# Reshaping a helical minibinder for a Brevibacillus YolD-like protein

The target, a YolD-like family protein from Brevibacillus: MASKIDDLFAMKFMLPEHVAALAEHAYESTLVPRPVLEDDEMAEINRVICTSMNEDFAVTVRYWKETRRGYGEIRQMWGVVERVDTVRKQIKVANDAEFAWIDMRNITAVLA

The starting binder, 88 residues long: SKKARRRREFRLFRRLAEGLQQIVAENPGASPEEILALLLAFEARVAEERAAAGEEPVSPESTAGMIGHLFEKYVRQVRREERRRRRQ

Backbone model:
Amino acid sequence: MASKIDDLFAMKFMLPEHVAALAEHAYESTLVPRPVLEDDEMAEINRVICTSMNEDFAVTVRYWKETRRGYGEIRQMWGVVERVDTVRKQIKVANDAEFAWIDMRNITAVLA
Amino acid sequence: SKKARRRREFRLFRRLAEGLQQIVAENPGASPEEILALLLAFEARVAEERAAAGEEPVSPESTAGMIGHLFEKYVRQVRREERRRRRQ
Repeated sequence: MASKIDDLFAMKFMLPEHVAALAEHAYESTLVPRPVLEDDEMAEINRVICTSMNEDFAVTVRYWKETRRGYGEIRQMWGVVERVDTVRKQIKVANDAEFAWIDMRNITAVLA
Repeated sequence: SKKARRRREFRLFRRLAEGLQQIVAENPGASPEEILALLLAFEARVAEERAAAGEEPVSPESTAGMIGHLFEKYVRQVRREERRRRRQ
């Protein structure tokens, strides 16, 4: 008997690989500790954040959100980086529906 | 131009957000997987309409981000509602 997860995976052959991966992530709720990134991953993240703000185009920010002590889930937010707060180490990402302040230390990927 | 790209992206985002609301309203009892399939079909139709109208396309990467954002938000809402029902 196919599970909801198996059904979603079957659909990925009808979708661009990016969309299928994002939908798969959104459907599965998995608690993880804060991810540790390599220096080159962090540098690329910072580059894309700056480019989004300077060039005013939207990105998808994937970030860890603590929901239990030491554990949380990876979430995503689509929007334009409107502000970088270097004191609080947060970025403001906004779209037409909402905005979020996301802790830079919790960001795991920024996709343009 | 930067302003034109932002306008195209946000127009699409609004249509997808509104489309998701309508899909959910029209399909009570549908599973999240069914809702996602309908949203993806809706996006494909919107992309075809915009191409036929001569509009510059939004990148697949940006479109994937929009869909992921909207669907993830929806799934969280469904999970909260399921937990609430189980406590009753």

The binder has three helices. Its first and third meet the target's strands and loops around Trp78, with the acidic Asp56, Asp96 and Glu98 close by. Its second reaches toward a target helix carrying Ala23 and Tyr27.

Every structure and outcome here is computed, with nothing measured. Each step makes one or more replacements in the working design, the best one so far, and is compared with it.

## Arg6 to Phe, Gly65 to Tyr

Binder Arg6, in the first helix, forms a salt bridge with target Asp56 and rests against Val80. Gly65, in the third, only grazes target Leu22, Thr60 and Trp78.

The pair is predicted to be very harmful and is dropped. No reliable binding pose emerges. Phenylalanine cannot pair with aspartate, and tyrosine may crowd the space over glycine, so either could be responsible.

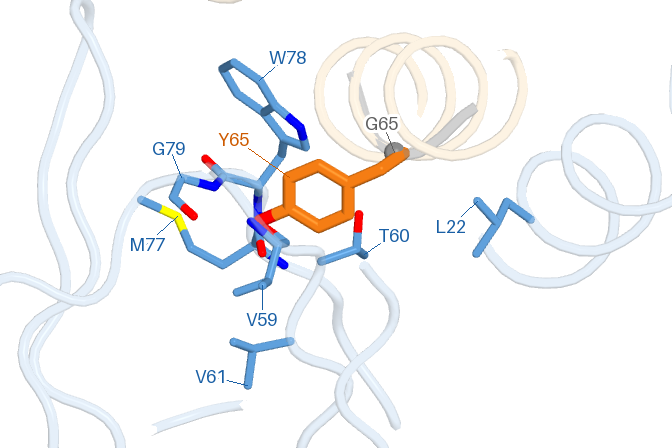
Gly65 to Tyr overlaid on the earlier pose near target Leu22, Thr60 and Trp78, with the old side chain gray, the new one orange and target residues blue. Throughout, dashed lines are the polar contacts of just the one model drawn; only those that persist from model to model count as bonds in the text.

## Arg6 to Lys, Ser62 to Ile

Binder Arg6 pairs with target Asp56, while Ser62, in the third helix, hydrogen-bonds to target Trp78.

Predicted affinity falls, and neither replacement is kept. Lys6 retains the salt bridge but loses Val80, and Ile62 trades the hydrogen bond for packing on target Ala112. The binder shifts, and its Glu9 loses a bond to the target's Ala58 backbone. Preserving charge at position 6 seems insufficient to offset these losses.

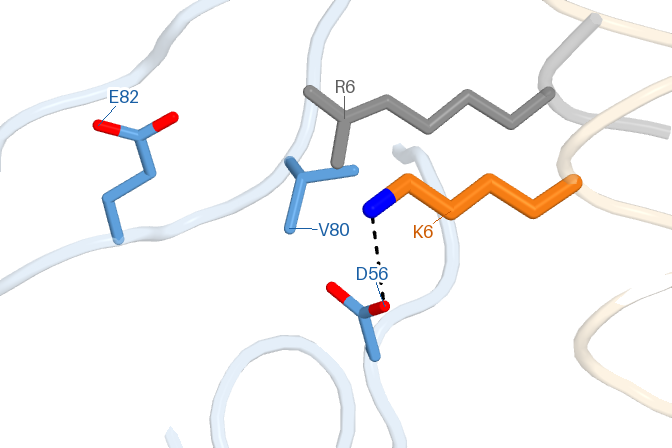
Arg6 to Lys beside target Asp56, Val80 and Glu82.

## Phe13 to Ile, Leu40 to Gln

Binder Phe13, in the first helix, lies against target Trp78 and Asn95. Leu40, in the second, touches target Leu15.

Predicted affinity falls sharply, so the working design stands. The variant cannot be placed with confidence. Losing a flat ring beside Trp78 may matter, as may making a hydrophobic contact polar.

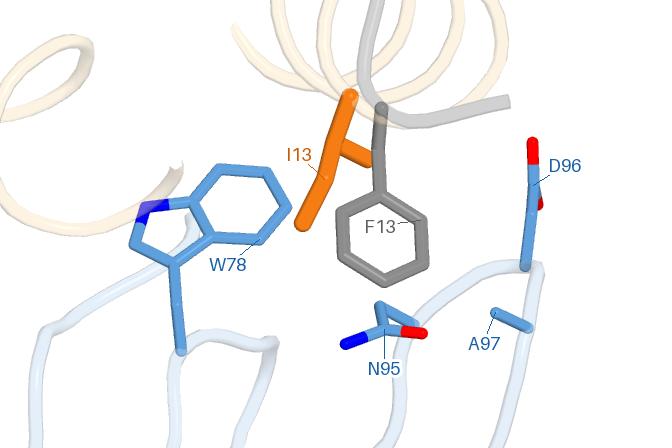
Phe13 to Ile with target Trp78, Asn95, Asp96 and Ala97.

## Glu33 to Ile

Binder Glu33 sits early in the second helix and has no consistent target contact.

This single replacement is far inferior by the score and is discarded. The model finds no dependable pose, which the old contacts do not explain.

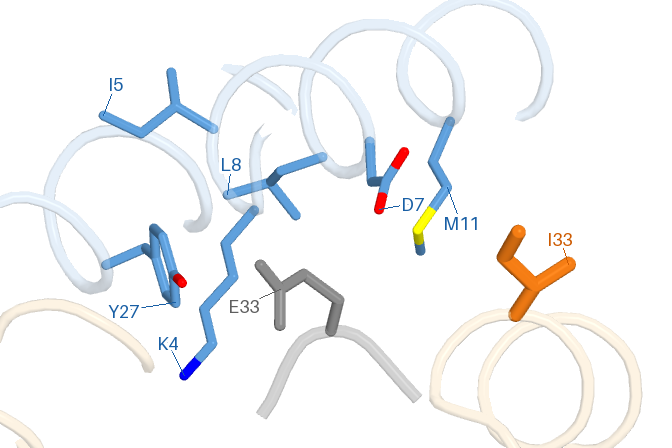
Glu33 to Ile overlaid on the earlier pose near target Leu8, Met11 and Tyr27.

## Met66 to Trp, Arg79 to Tyr

In the binder's third helix, Met66 packs against target Trp78. Arg79 hydrogen-bonds to the backbone of target Tyr27 and touches Ser29.

Together the replacements are predicted to be strongly harmful, and both are dropped. With the pose uncertain, one can only suggest that these rigid rings fit less well than the flexible chains they replace.

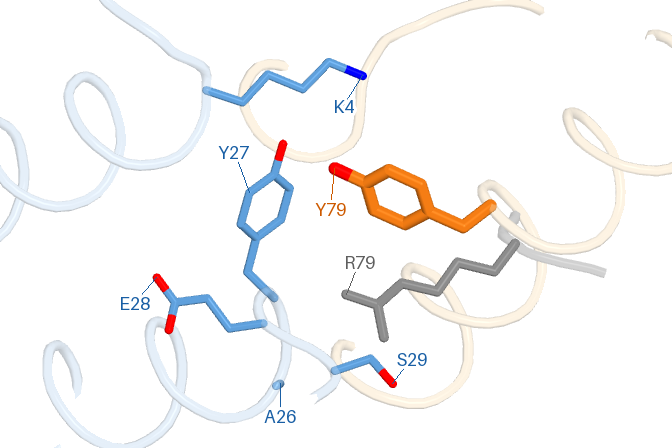
Arg79 to Tyr overlaid on the earlier pose near target Ala26, Tyr27 and Ser29.

## Ala17 to Arg, Ala47 to Leu

Neither binder alanine, in the first and second helices respectively, touches the target steadily.

Predicted affinity rises, and this becomes the working design. Arg17 reaches target Ala97, while Leu47 stays off the interface. A long, positive side chain plausibly suits a loop flanked by Asp96 and Glu98, though leucine could also contribute through the binder's own packing.

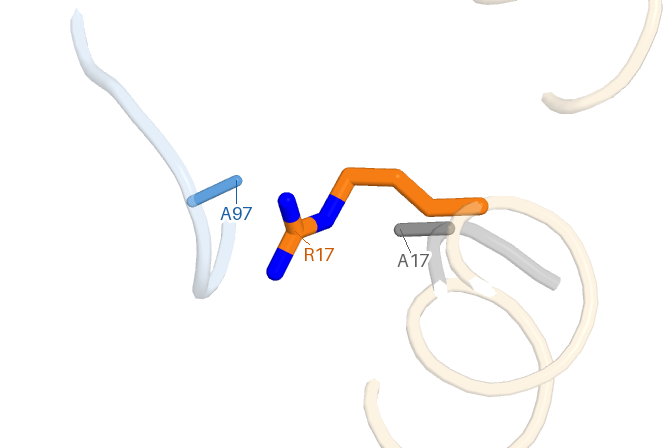
Ala17 to Arg next to target Ala97.

## Arg5 to Tyr, Phe13 to Gln, Glu72 to Trp

Binder Arg5 leans on target Phe57, and Phe13 on Trp78 and Asn95. Binder Glu72 touches target Arg75 and hydrogen-bonds to the Gln76 backbone.

The trio is much inferior by the score and is set aside. No convincing complex forms in the prediction. Losing the ring at 13 is again a suspect, but so is replacing an acid beside a target arginine.

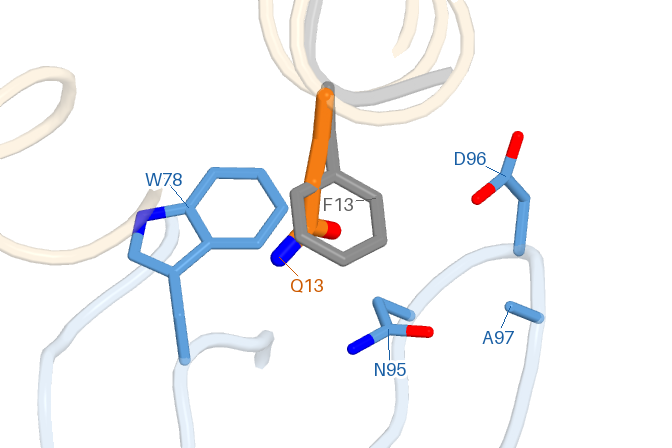
Phe13 to Gln overlaid on the earlier pose near target Trp78 and Asn95.

## Lys2 to Ser, Gly65 to Tyr, His69 to Trp

Binder Lys2 touches target Glu55 and bonds to the Asn54 backbone, and Gly65 skims Thr60 and Trp78. Binder His69 packs against target Met77 and Trp78, hydrogen-bonding to the Trp78 backbone and to Glu98.

Predicted affinity falls steeply, and nothing is carried forward. Ser2 bonds to the target's Glu55 backbone, and Tyr65 reaches Thr60 and Leu111. Trp69 packs broadly and bonds to the Gln76 backbone, but both of histidine's hydrogen bonds disappear, as does the one from binder Ser62 to Trp78. Extra packing apparently cannot make up for those polar anchors.

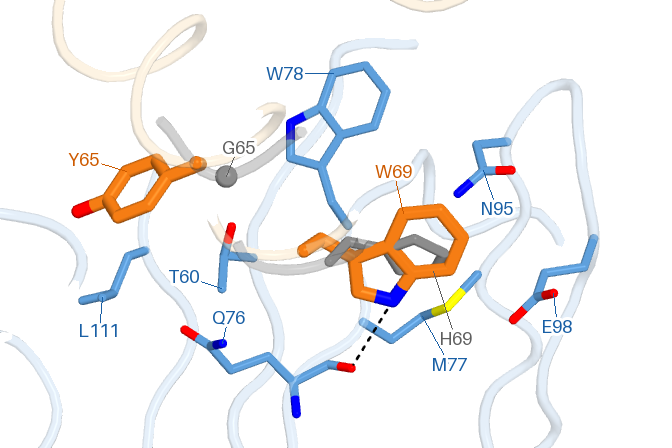
His69 to Trp and Gly65 to Tyr among target Thr60, Gln76, Trp78, Glu98 and Leu111.

## Phe13 to Gln, Glu33 to Phe, Phe71 to Trp

Binder Phe13 rests on target Trp78 and Asn95. In the current working design, Glu33 touches target Ala20 and Ala23, and Phe71, in the third helix, touches Ala23 and Ala26.

The combination is predicted to be severely harmful and is not adopted. It yields no trustworthy pose. Positions 13 and 33 have both featured in earlier setbacks, so the blame cannot be pinned on one replacement.

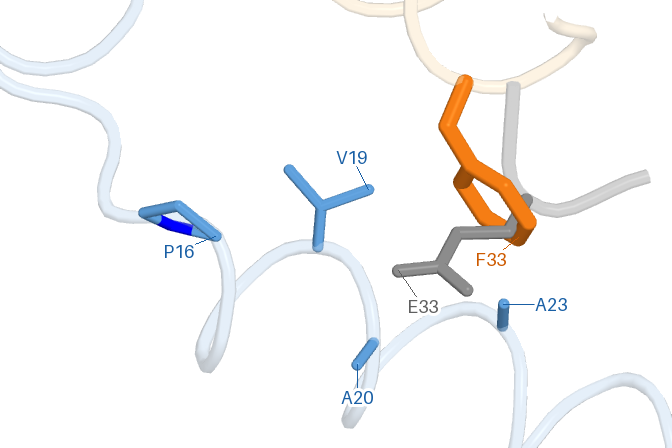
Glu33 to Phe overlaid on the earlier pose near target Val19, Ala20 and Ala23.

## Arg83 to Ala

Binder Arg83, late in the third helix, makes no lasting target contact.

The replacement is predicted to be helpful and joins the working design. Ala83 makes no contact either, and binder Leu36 loses its touch on target Leu22, so contacts do not account for the gain. Alanine may steady the helix or ease repulsion within an arginine-rich tail.

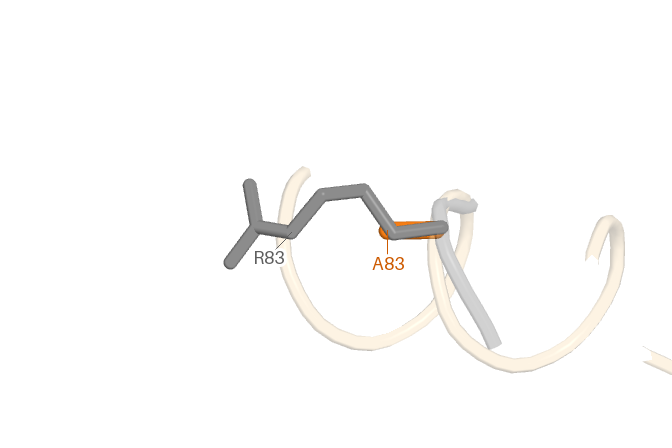
Arg83 to Ala, with no target residue near enough to draw.

## Gln22 to Arg, Glu48 to Ala, Thr63 to Val

These three binder residues, one per helix, all lack steady target contacts.

Predicted affinity falls a long way, leaving the working design as it was. The pose becomes unreliable, and no direct contact explains why. The binder's own fold may be disturbed.

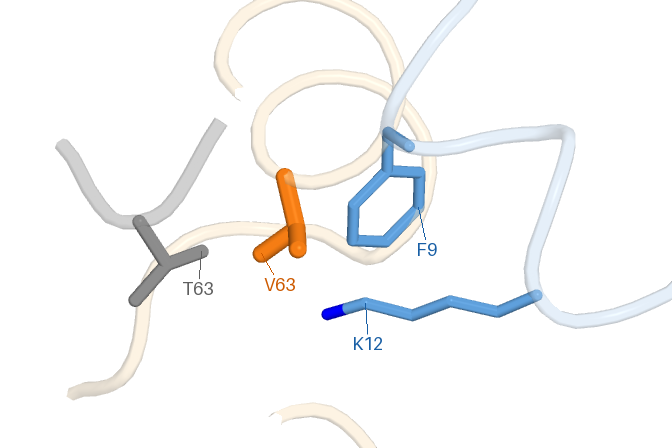
Thr63 to Val overlaid on the earlier pose near target Phe9 and Lys12.

## Ser62 to Leu, Met66 to Tyr, Phe71 to Tyr

Binder Ser62 hydrogen-bonds to target Trp78, Met66 packs against that same residue, and Phe71 touches target Ala26.

This variant is far inferior by the score and is abandoned. Its placement is uncertain. Leucine lacks serine's hydroxyl, and two bulkier side chains may overfill the space around Trp78.

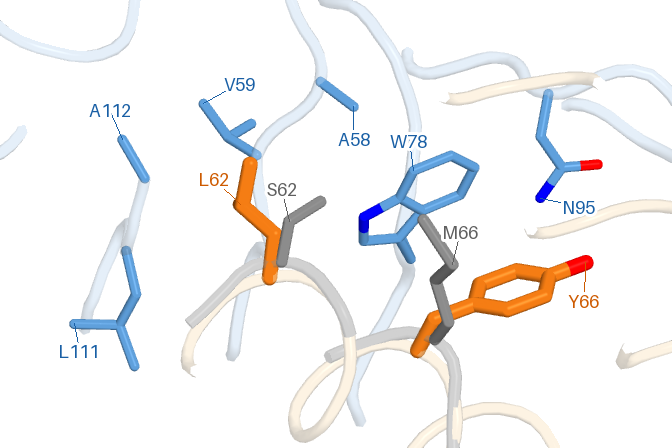
Ser62 to Leu and Met66 to Tyr overlaid on the earlier pose near target Ala58, Trp78 and Ala112.

## Gln21 to Glu, Leu39 to Phe, Phe71 to His

Binder Gln21 and Leu39, in the first and second helices, have no regular target contact. Phe71 rests on target Ala26.

The result is superior by the score, and all three replacements are carried forward. None of the new residues touches the target steadily, but the pose shifts. Binder Arg5 gains a bond to the target's Glu55 backbone, the Ser62 backbone gains one to Trp78, and Arg86 meets Ala20. The benefit is probably indirect, and no single replacement can be credited.

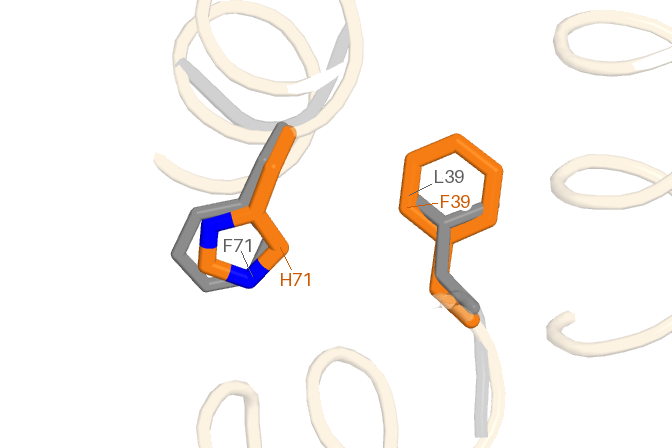
Phe71 to His and Leu39 to Phe, with the old binder overlaid on the new pose and no target residue near enough to draw.

## Ser62 to Lys, Met66 to Ile, Arg76 to Glu

Binder Ser62 now bonds to target Trp78 through both side chain and backbone, with Met66 packed alongside. Binder Arg76 lies against the like-charged target Arg75.

The set is predicted to be highly harmful and is dropped. Glu76 does form a salt bridge with Arg75, and Ile66 still touches Trp78, but Lys62 only brushes the target. Binder His69 loses its bond to the Trp78 backbone, and the salt bridges from binder Arg6 to Glu82 and Arg17 to Asp96 vanish. These losses likely outweigh the new charge pair.

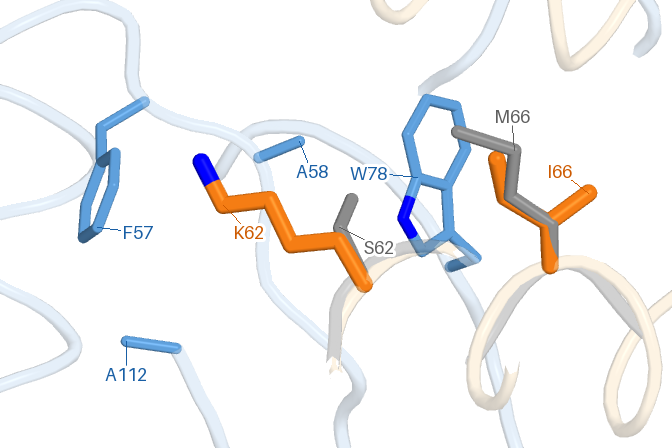
Ser62 to Lys and Met66 to Ile near target Phe57, Ala58, Trp78 and Ala112, with the old binder overlaid on the new pose.

## Arg86 to Ala

Near the binder's end, Arg86 lies across target Val19, Ala20 and Ala23.

The replacement is predicted to be harmless but brings no clear gain, so arginine stays. Ala86 keeps only the Ala20 contact, suggesting that the longer reach adds little.

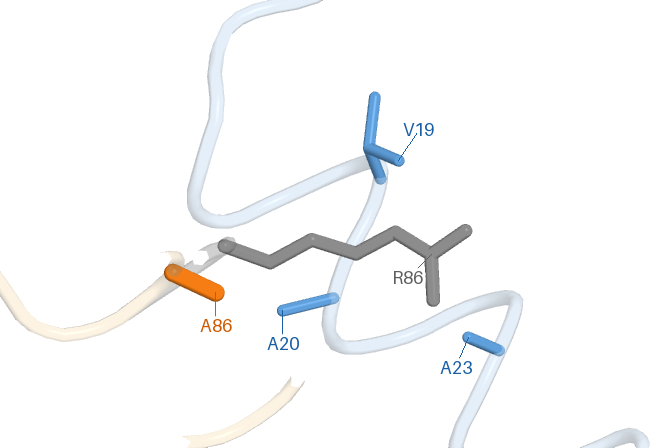
Arg86 to Ala beside target Val19, Ala20 and Ala23.

## Val24 to Ala

Binder Val24, in the first helix, has no persistent target contact.

Predicted affinity is essentially unchanged, and valine is retained. Ala24 also stays clear of the target, which fits the neutral result.

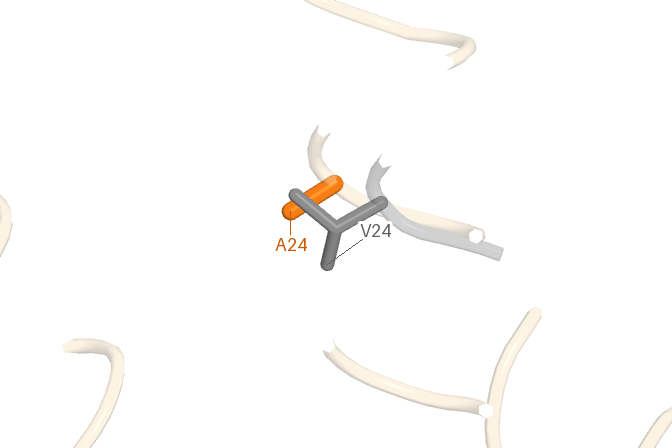
Val24 to Ala, with no target residue near enough to draw.

## The final design

The best design overall: SKKARRRREFRLFRRLREGLEQIVAENPGASPEEILALFLAFEARVLEERAAAGEEPVSPESTAGMIGHLHEKYVRQVRREEARRRRQ

It carries Ala17 to Arg, Gln21 to Glu, Leu39 to Phe, Ala47 to Leu, Phe71 to His and Arg83 to Ala. It is far superior to the start by the score, and its interface is predicted with confidence.

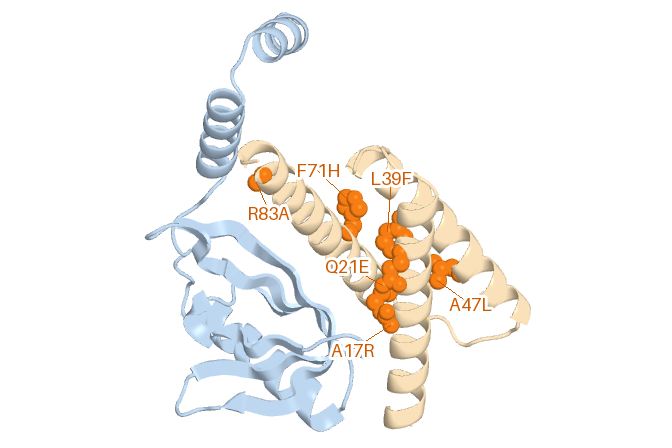
The final complex, with the target pale blue, the binder pale orange and side chains that differ from the start as orange spheres.

## What this target wants

The predictions favor a snug fit around target Trp78: aromatic rings at binder positions 10 and 13, flexible methionine at 66, and hydrogen bonds from a small serine at 62 and histidine at 69. Binder Glu72 adds a bond to the target's Gln76 backbone.

Around that core, they favor positive side chains facing the target's acids. Binder Arg6 pairs with Asp56 and Glu82, Arg14 and Arg17 with Asp96, Lys73 with Glu98, and Arg79 with Glu73.

They discourage larger residues at 62, 65 and 69, big rings at 66 and removal of the ring at 13, although all of these were tried only alongside other replacements. Isoleucine at 33 is predicted to be harmful on its own. Positions away from the interface also deserve attention, since only Arg17 among the retained replacements touches the target steadily.